# Interface substitutions in a nanobody designed against UPF0235 protein A3K49_06495

The target was the bacterial UPF0235 protein A3K49_06495.

Target sequence: MRLTVRVVPNAKRERLLEEEGRVKIYLNAPPVEGAANEALIAFLAEHYQVKRNAVRIISGEKSRTKAVEIKGI

Starting nanobody sequence (numbered sequentially, not by an antibody scheme): QVQLAESGGGLVQAGGSLRLSCAASGRTSSINWEGWFRQAPGKERDFVAGIFLGSGRTYYADSVKGRFTITRDNYKNTLYLQMDSLKPEDTAVYYCKGSLRIPGTTEREAVWGQGTLVTVSS

Here is the predicted structure of the unmutated complex.
Amino acid sequence: MRLTVRVVPNAKRERLLEEEGRVKIYLNAPPVEGAANEALIAFLAEHYQVKRNAVRIISGEKSRTKAVEIKGI
Amino acid sequence: QVQLAESGGGLVQAGGSLRLSCAASGRTSSINWEGWFRQAPGKERDFVAGIFLGSGRTYYADSVKGRFTITRDNYKNTLYLQMDSLKPEDTAVYYCKGSLRIPGTTEREAVWGQGTLVTVSS
Repeated sequence: MRLTVRVVPNAKRERLLEEEGRVKIYLNAPPVEGAANEALIAFLAEHYQVKRNAVRIISGEKSRTKAVEIKGI
Repeated sequence: QVQLAESGGGLVQAGGSLRLSCAASGRTSSINWEGWFRQAPGKERDFVAGIFLGSGRTYYADSVKGRFTITRDNYKNTLYLQMDSLKPEDTAVYYCKGSLRIPGTTEREAVWGQGTLVTVSS
């Protein structure tokens, strides 16, 4: 499965909201690129109940809008 | 429930060092990430340093790289910030933050300590 995600860092609660054509994901992690990306992968793996290595950022590593691939779903 | 308690703040001269501690208590196994933030008077709360508990990977704000070191003692559930070569610009209230799972859900929430004041005099 492929998702377009919008990341909101420094959130009080981590959650996923579905929007038309994409999802918005709130993360506790700070707006430091590597930290936010690690937090995003962990969140999506837990949310979809897959291993972390099944979740990959395929574009937008330095952007708040990212394309993500999740294998096994 | 998780509680965070900072300690180690104080008054220090420029060029000096301090070590901050943040003791976590309660259901600490739910924490996946911890970090330090600081707030100077009249400014917003800024990121300082963070650590992912699973990977051990650390992240630093550019303003503190090479001067500050974040570490964690996983047996004591205590987060540390070693601050060396302190500058007056480092004067702030320092907060520790944890990201933890809300019991009975897949959501996570941020938990903050009450803060510890660091004053660096010139």

All structures and outcomes were computational predictions, and nothing was measured in the laboratory.

## CDR1 and the CDR2 face on the target helix

The first variant carried E34T in CDR1 of the binder, where the glutamate had no persistent contact with the target. The modelled interface improved over the starting design, and this variant became the template, the best design so far and the basis for further substitutions. T34 made no persistent contact either, so the contacts did not explain the gain.

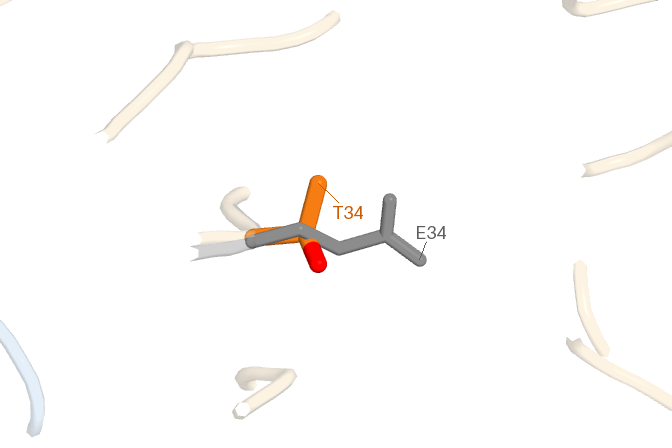
Close-up of E34T, with the old side chain in gray and the new one in orange; target residues, blue in these close-ups, are too distant to be drawn here. Throughout, dashed lines are the polar contacts of just the one model drawn; the text counts only contacts that most of the models share.

F52W exchanged a CDR2 phenylalanine that rested against the target's helical residues A35, E38 and A39. The variant was predicted to bind far more weakly than the template and was discarded. No reliable binding arrangement emerged, so new contacts could not be assigned. The larger indole may not have fitted the space beside the two alanines.

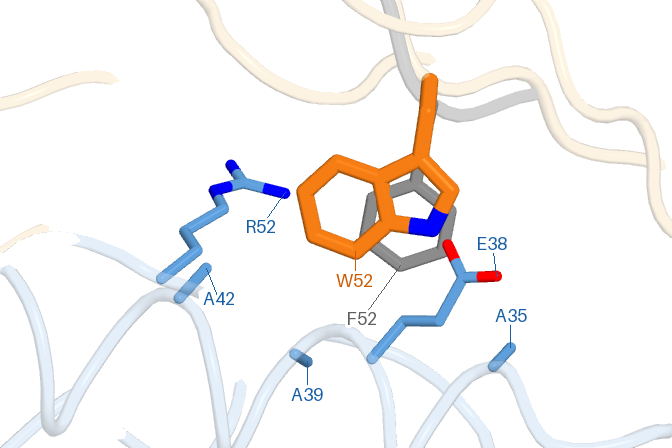
F52W, shown with target residues A35, E38, A39, A42 and R52.

## CDR3 near target N28 and E14

S99V replaced a CDR3 serine that lay against target N28 and hydrogen-bonded to it. The result was a predicted gain, and V99 joined the template. The valine touched target E14 and N28. Nearby, binder K97 lost its hydrogen bond to the N28 backbone, while binder W33 gained one and settled against target N28 and A29. A small, branched, nonpolar side chain probably helped seat this target loop against W33, outweighing the lost polar contacts.

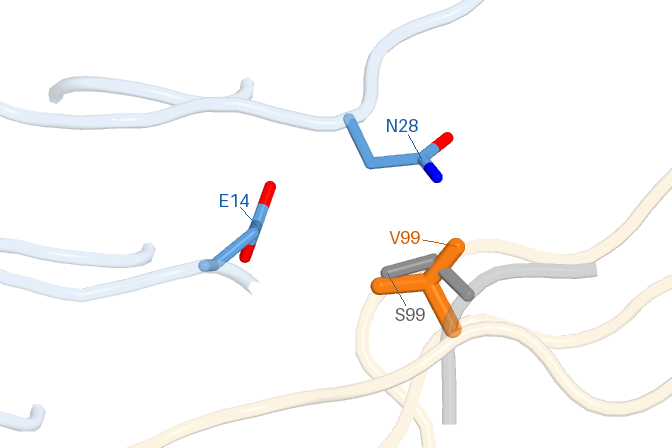
S99V beside target residues E14 and N28.

L100A shortened the neighbouring CDR3 leucine, which had no lasting contact with the target. This variant was expected to be a stronger binder, and the template became E34T/S99V/L100A. The alanine also stayed out of contact. An effect on the shape of CDR3 was possible, but the contacts offered no explanation.

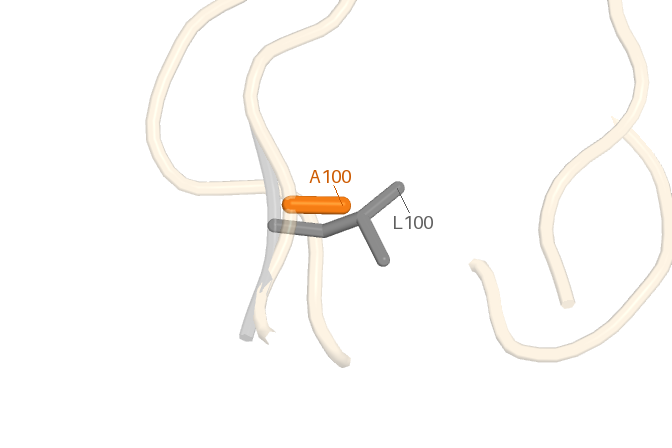
L100A, with no target residue near enough to be drawn.

R57K/V99S combined two substitutions. In CDR2, R57 had leaned on target E38 and formed a salt bridge with it, and in this template V99 had touched target N28. The modelled interface deteriorated sharply, and neither substitution was kept. K57 only grazed E38. S99 recovered its hydrogen bond to N28, and the bond to the N28 backbone passed back from binder W33 to K97, with W33 withdrawing from target N28 and A29. New contacts from binder F37 to target P30 and from binder Y59 to the target G34 backbone did not compensate. Both the lost salt bridge and the loosened W33 plausibly contributed, although their shares could not be separated.

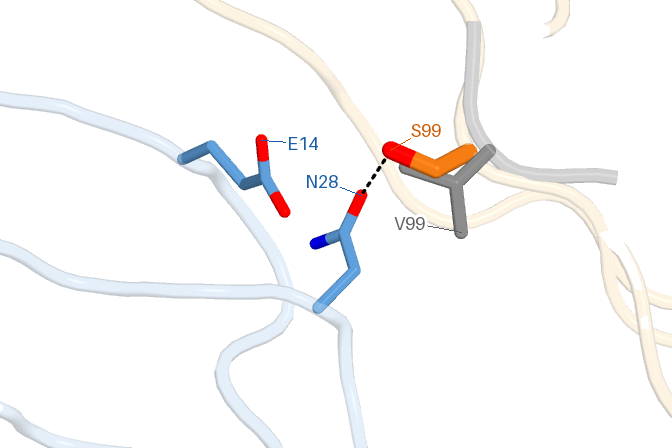
The V99S substitution of R57K/V99S, with target residues E14 and N28.

R108K altered a CDR3 arginine that lay along target E14, shared a backbone-to-backbone hydrogen bond with it, and formed salt bridges to both E14 and target E46. The variant was predicted to bind worse, so R108 stayed. Lysine preserved the backbone bond, the packing and the E46 salt bridge, but lost the salt bridge to E14. Positive charge alone seemed insufficient, probably because arginine's broad guanidinium group can engage two carboxylates more readily than lysine's single amine.

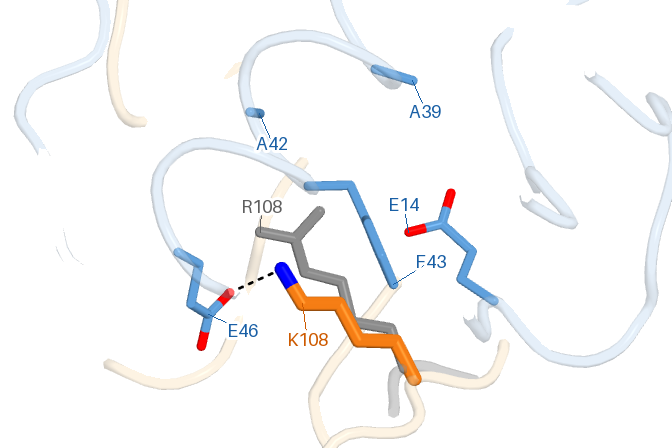
R108K among target residues E14, A39, A42, F43 and E46.

## CDR2 and CDR3 around the target's glutamates

Y59L removed a CDR2 tyrosine that covered target V32, G34, A35 and E38 and hydrogen-bonded to E38. A predicted loss followed, and the template was unchanged. Leucine touched only target P30 and V32, giving up the stretch where the loop enters the helix. Glycine and alanine leave the backbone relatively exposed, and a flat ring probably covered that surface better than a branched aliphatic side chain.

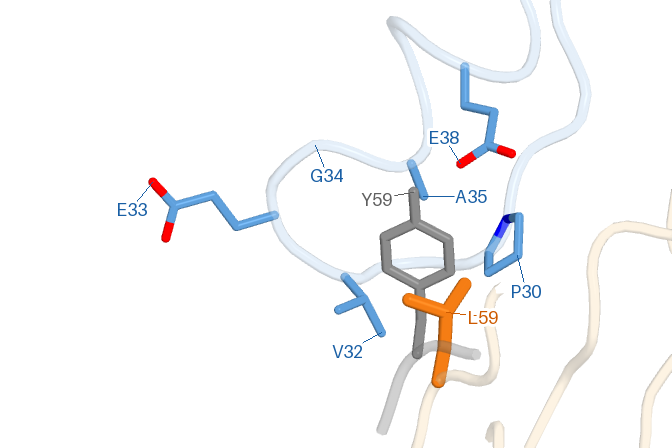
Y59L with target residues P30, V32, E33, G34, A35 and E38.

F52Y/Y59F added a hydroxyl to one CDR2 ring and removed it from another. F52 had contacted target P30, A35, E38 and A39, while Y59 had covered target V32, G34 and A35 and both touched and hydrogen-bonded to E38. The pair was expected to be a much weaker binder and was dropped. Y52 kept P30, E38 and A39 but traded packing against A35 for a hydrogen bond to its backbone. F59 kept V32, G34 and A35 but lost E38. The cost could have come from burying a polar group at position 52, from losing the E38 contacts at position 59, or from both.

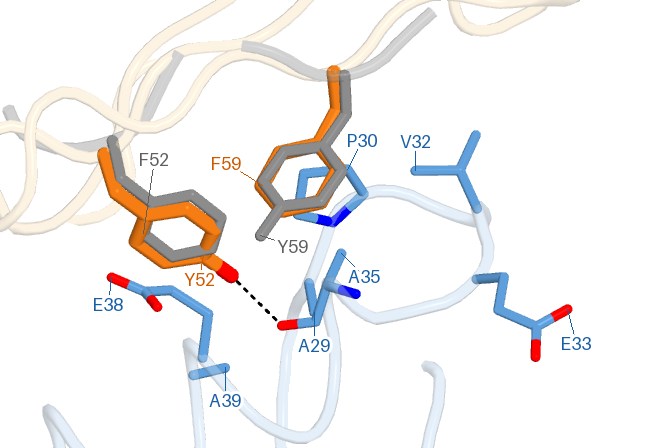
F52Y/Y59F with target residues A29, P30, V32, E33, A35, E38 and A39.

V99S/R108Y changed two CDR3 residues, the valine against target N28 and the arginine that bridged target E14 and E46. The predicted loss was large, and the template was retained. The complex could not be modelled with confidence, leaving the new contacts unknown. Tyrosine cannot replace arginine's salt bridges, and serine had already fared worse than valine at position 99, so both substitutions may have contributed.

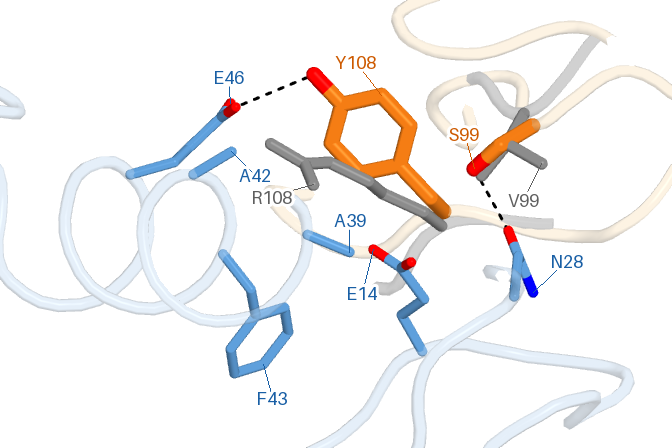
V99S/R108Y with target residues E14, N28, A39, A42, F43 and E46.

R57Y placed an aromatic ring where the CDR2 arginine had packed and paired its charge with target E38. This variant was predicted to bind more weakly and was not carried forward. Y57 still touched E38 but formed no salt bridge, and binder Y59 lost both its hydrogen bond and its packing with that glutamate. Together with the lysine variant, this suggested that position 57 needed arginine's reach as well as its charge.

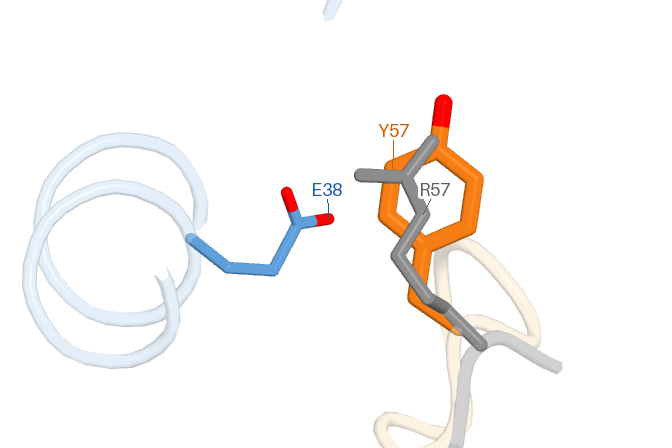
R57Y next to target residue E38.

V99N introduced an amide in place of the CDR3 valine that sat against target N28. The modelled interface deteriorated markedly, and V99 was kept. N99 hydrogen-bonded to target E14 instead of contacting N28. Binder R108 lost its salt bridge to E14, and binder Y59 lost its packing against target E38. The asparagine may have competed with R108 for E14. As with serine, a hydrogen bond from position 99 appeared to be worth less than valine's nonpolar fit.

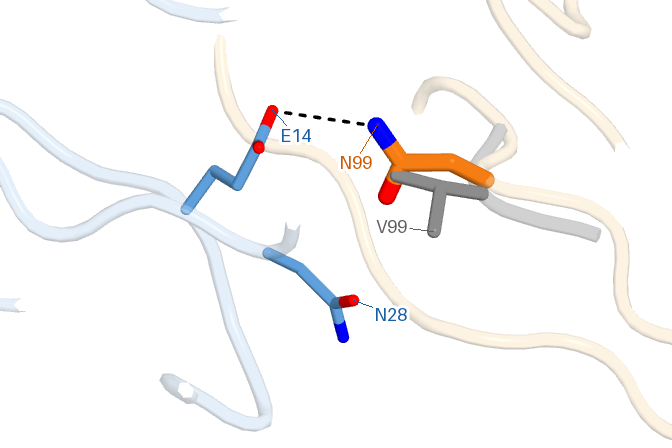
V99N with target residues E14 and N28.

## The interface rim and the target loop from N28 to G34

G54D added an acidic side chain at a CDR2 glycine with no persistent target contact. Predicted binding was essentially unchanged, and the template kept its glycine. D54 touched target R52 and formed a salt bridge with it. Elsewhere, binder T106 gained a hydrogen bond to target H47, and binder Y59 lost its packing against target E38. The new charge pair may have done little more than repay the cost of displacing water and replacing a flexible glycine.

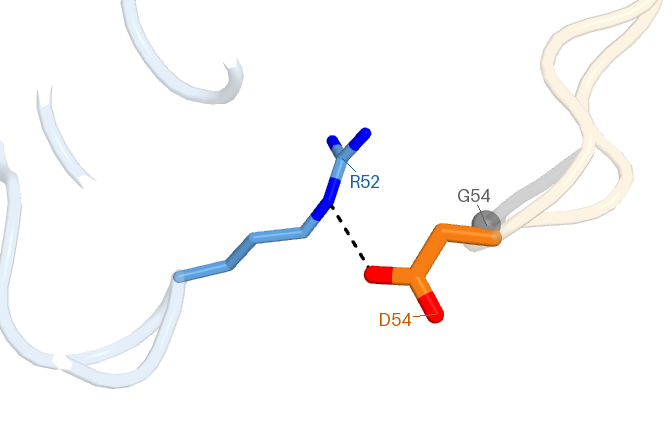
G54D beside target residue R52.

W33S replaced the CDR1 tryptophan that spanned target N28, A29 and P30 and hydrogen-bonded to the N28 backbone. The variant was predicted to bind far worse and was set aside. S33 had no lasting target contact. Binder V99 shifted from target N28 to E14, and binder Y59 lost its contacts with target E38. The indole, which supplied a broad surface and a hydrogen-bond donor together, appeared to position the target loop for other parts of the interface.

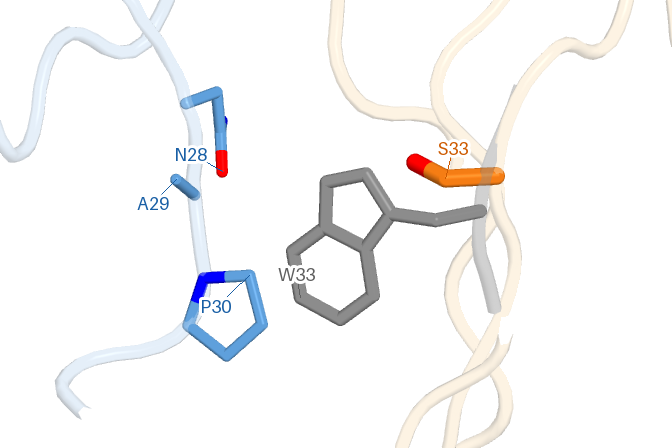
W33S with target residues N28, A29 and P30.

Y59F/T106Y altered CDR2 and CDR3 together. Y59 had covered target V32, G34, A35 and E38, with a hydrogen bond to E38, whereas T106 had only brushed target E14, F43 and H47. The variant was predicted to bind more tightly and became the template. F59 kept the tyrosine's packing without the hydrogen bond, and Y106 extended onto target E46, H47 and Q49, although binder F52 lost contact with target A35. The added surface at position 106 was a plausible source of the gain, but neither substitution was tested alone. The hydroxyl at position 59 was dispensable here, which cast suspicion on F52Y in the earlier F52Y/Y59F pair without proving it responsible.

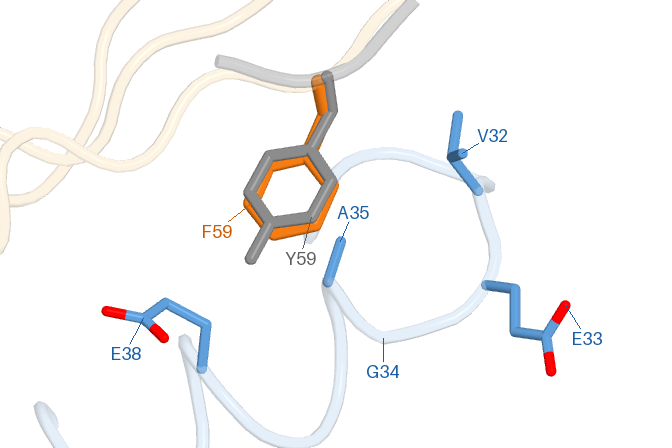
The Y59F substitution of Y59F/T106Y, with target residues V32, E33, G34, A35 and E38.

G54Y/F59V enlarged one CDR2 residue and reduced another. In this template G54 made marginal contact with target R52, and F59 lay across target V32, G34, A35 and E38. A large predicted loss resulted, and both substitutions were rejected. Y54 rested against target R52, while V59 reached only target P30 and V32. Binder F52 regained target A35, and binder R57 formed a hydrogen bond to the target E33 backbone. Valine's contacts matched those of leucine at this position, again suggesting a need for a ring, though a penalty from Y54 could not be excluded.

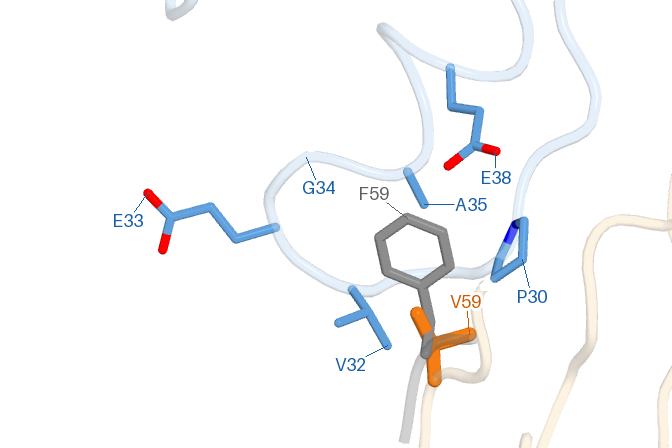
The F59V substitution of G54Y/F59V, with target residues P30, V32, E33, G34, A35 and E38.

W33M/R101N replaced the CDR1 tryptophan on target N28, A29 and P30, along with a CDR3 arginine that touched target E46 and formed a salt bridge with it. This variant was expected to be a far weaker binder, and the template stood. M33 retained only P30 and had no bond to the N28 backbone. N101 still touched E46, with a hydrogen bond in place of the salt bridge. Added contacts from binder F52 to target A35 and from binder S55 to target R52 did not make up the difference. Reduced loop coverage and the lost charge pair were both likely costs, but they could not be told apart.

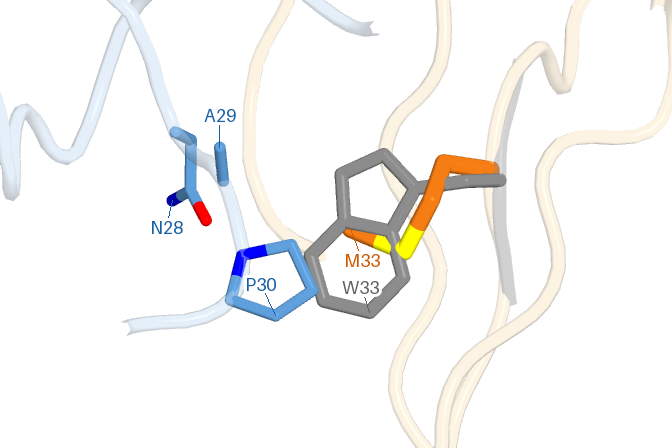
The W33M substitution of W33M/R101N, with target residues N28, A29 and P30.

## The whole interface

The best design overall was E34T/Y59F/S99V/L100A/T106Y. It was predicted to bind far better than the starting nanobody, and its interface was modelled with confidence.

Final sequence: QVQLAESGGGLVQAGGSLRLSCAASGRTSSINWTGWFRQAPGKERDFVAGIFLGSGRTFYADSVKGRFTITRDNYKNTLYLQMDSLKPEDTAVYYCKGVARIPGTYEREAVWGQGTLVTVSS

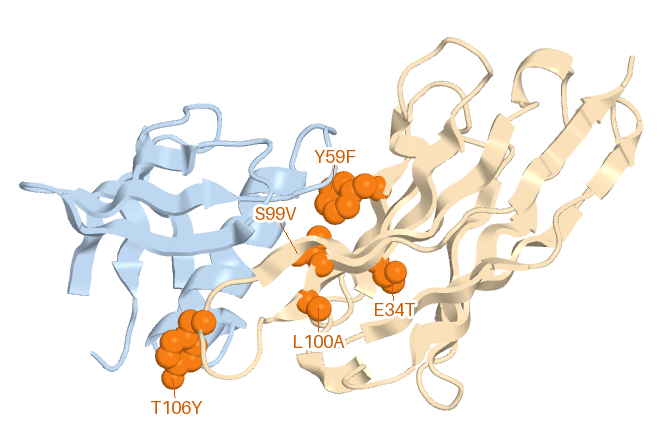
The final complex, with the target in pale blue, the binder in pale orange and the side chains that differ from the start as orange spheres.

Along the target loop from N28 to G34 and the adjoining helix, the predictions favored aromatic and nonpolar binder residues. Tryptophan at position 33 covered target N28 to P30, supported by valine at 99, while the framework residue F47, which was never varied, covered target P30 to V32. Phenylalanine suited position 52, and position 59 called for a ring, with or without a hydroxyl.

At the target's glutamates, the predictions favored arginine: binder R57 for E38, R108 for both E14 and E46, and, on weaker evidence, R101 for E46. The salt bridge from binder E107 to target R13 was also present but went untested. Tyrosine at binder position 106 was favored in combination with F59, and T34 and A100 each gave a predicted gain without lasting target contact.

The predictions argued against smaller residues at binder position 33, polar ones at 99, aliphatic ones at 59, tryptophan and possibly tyrosine at 52, and replacement of these arginines, even by lysine at 108. They favored preserving close packing and the existing charge pairs, since an added hydrogen bond or salt bridge did not by itself ensure a better modelled interface.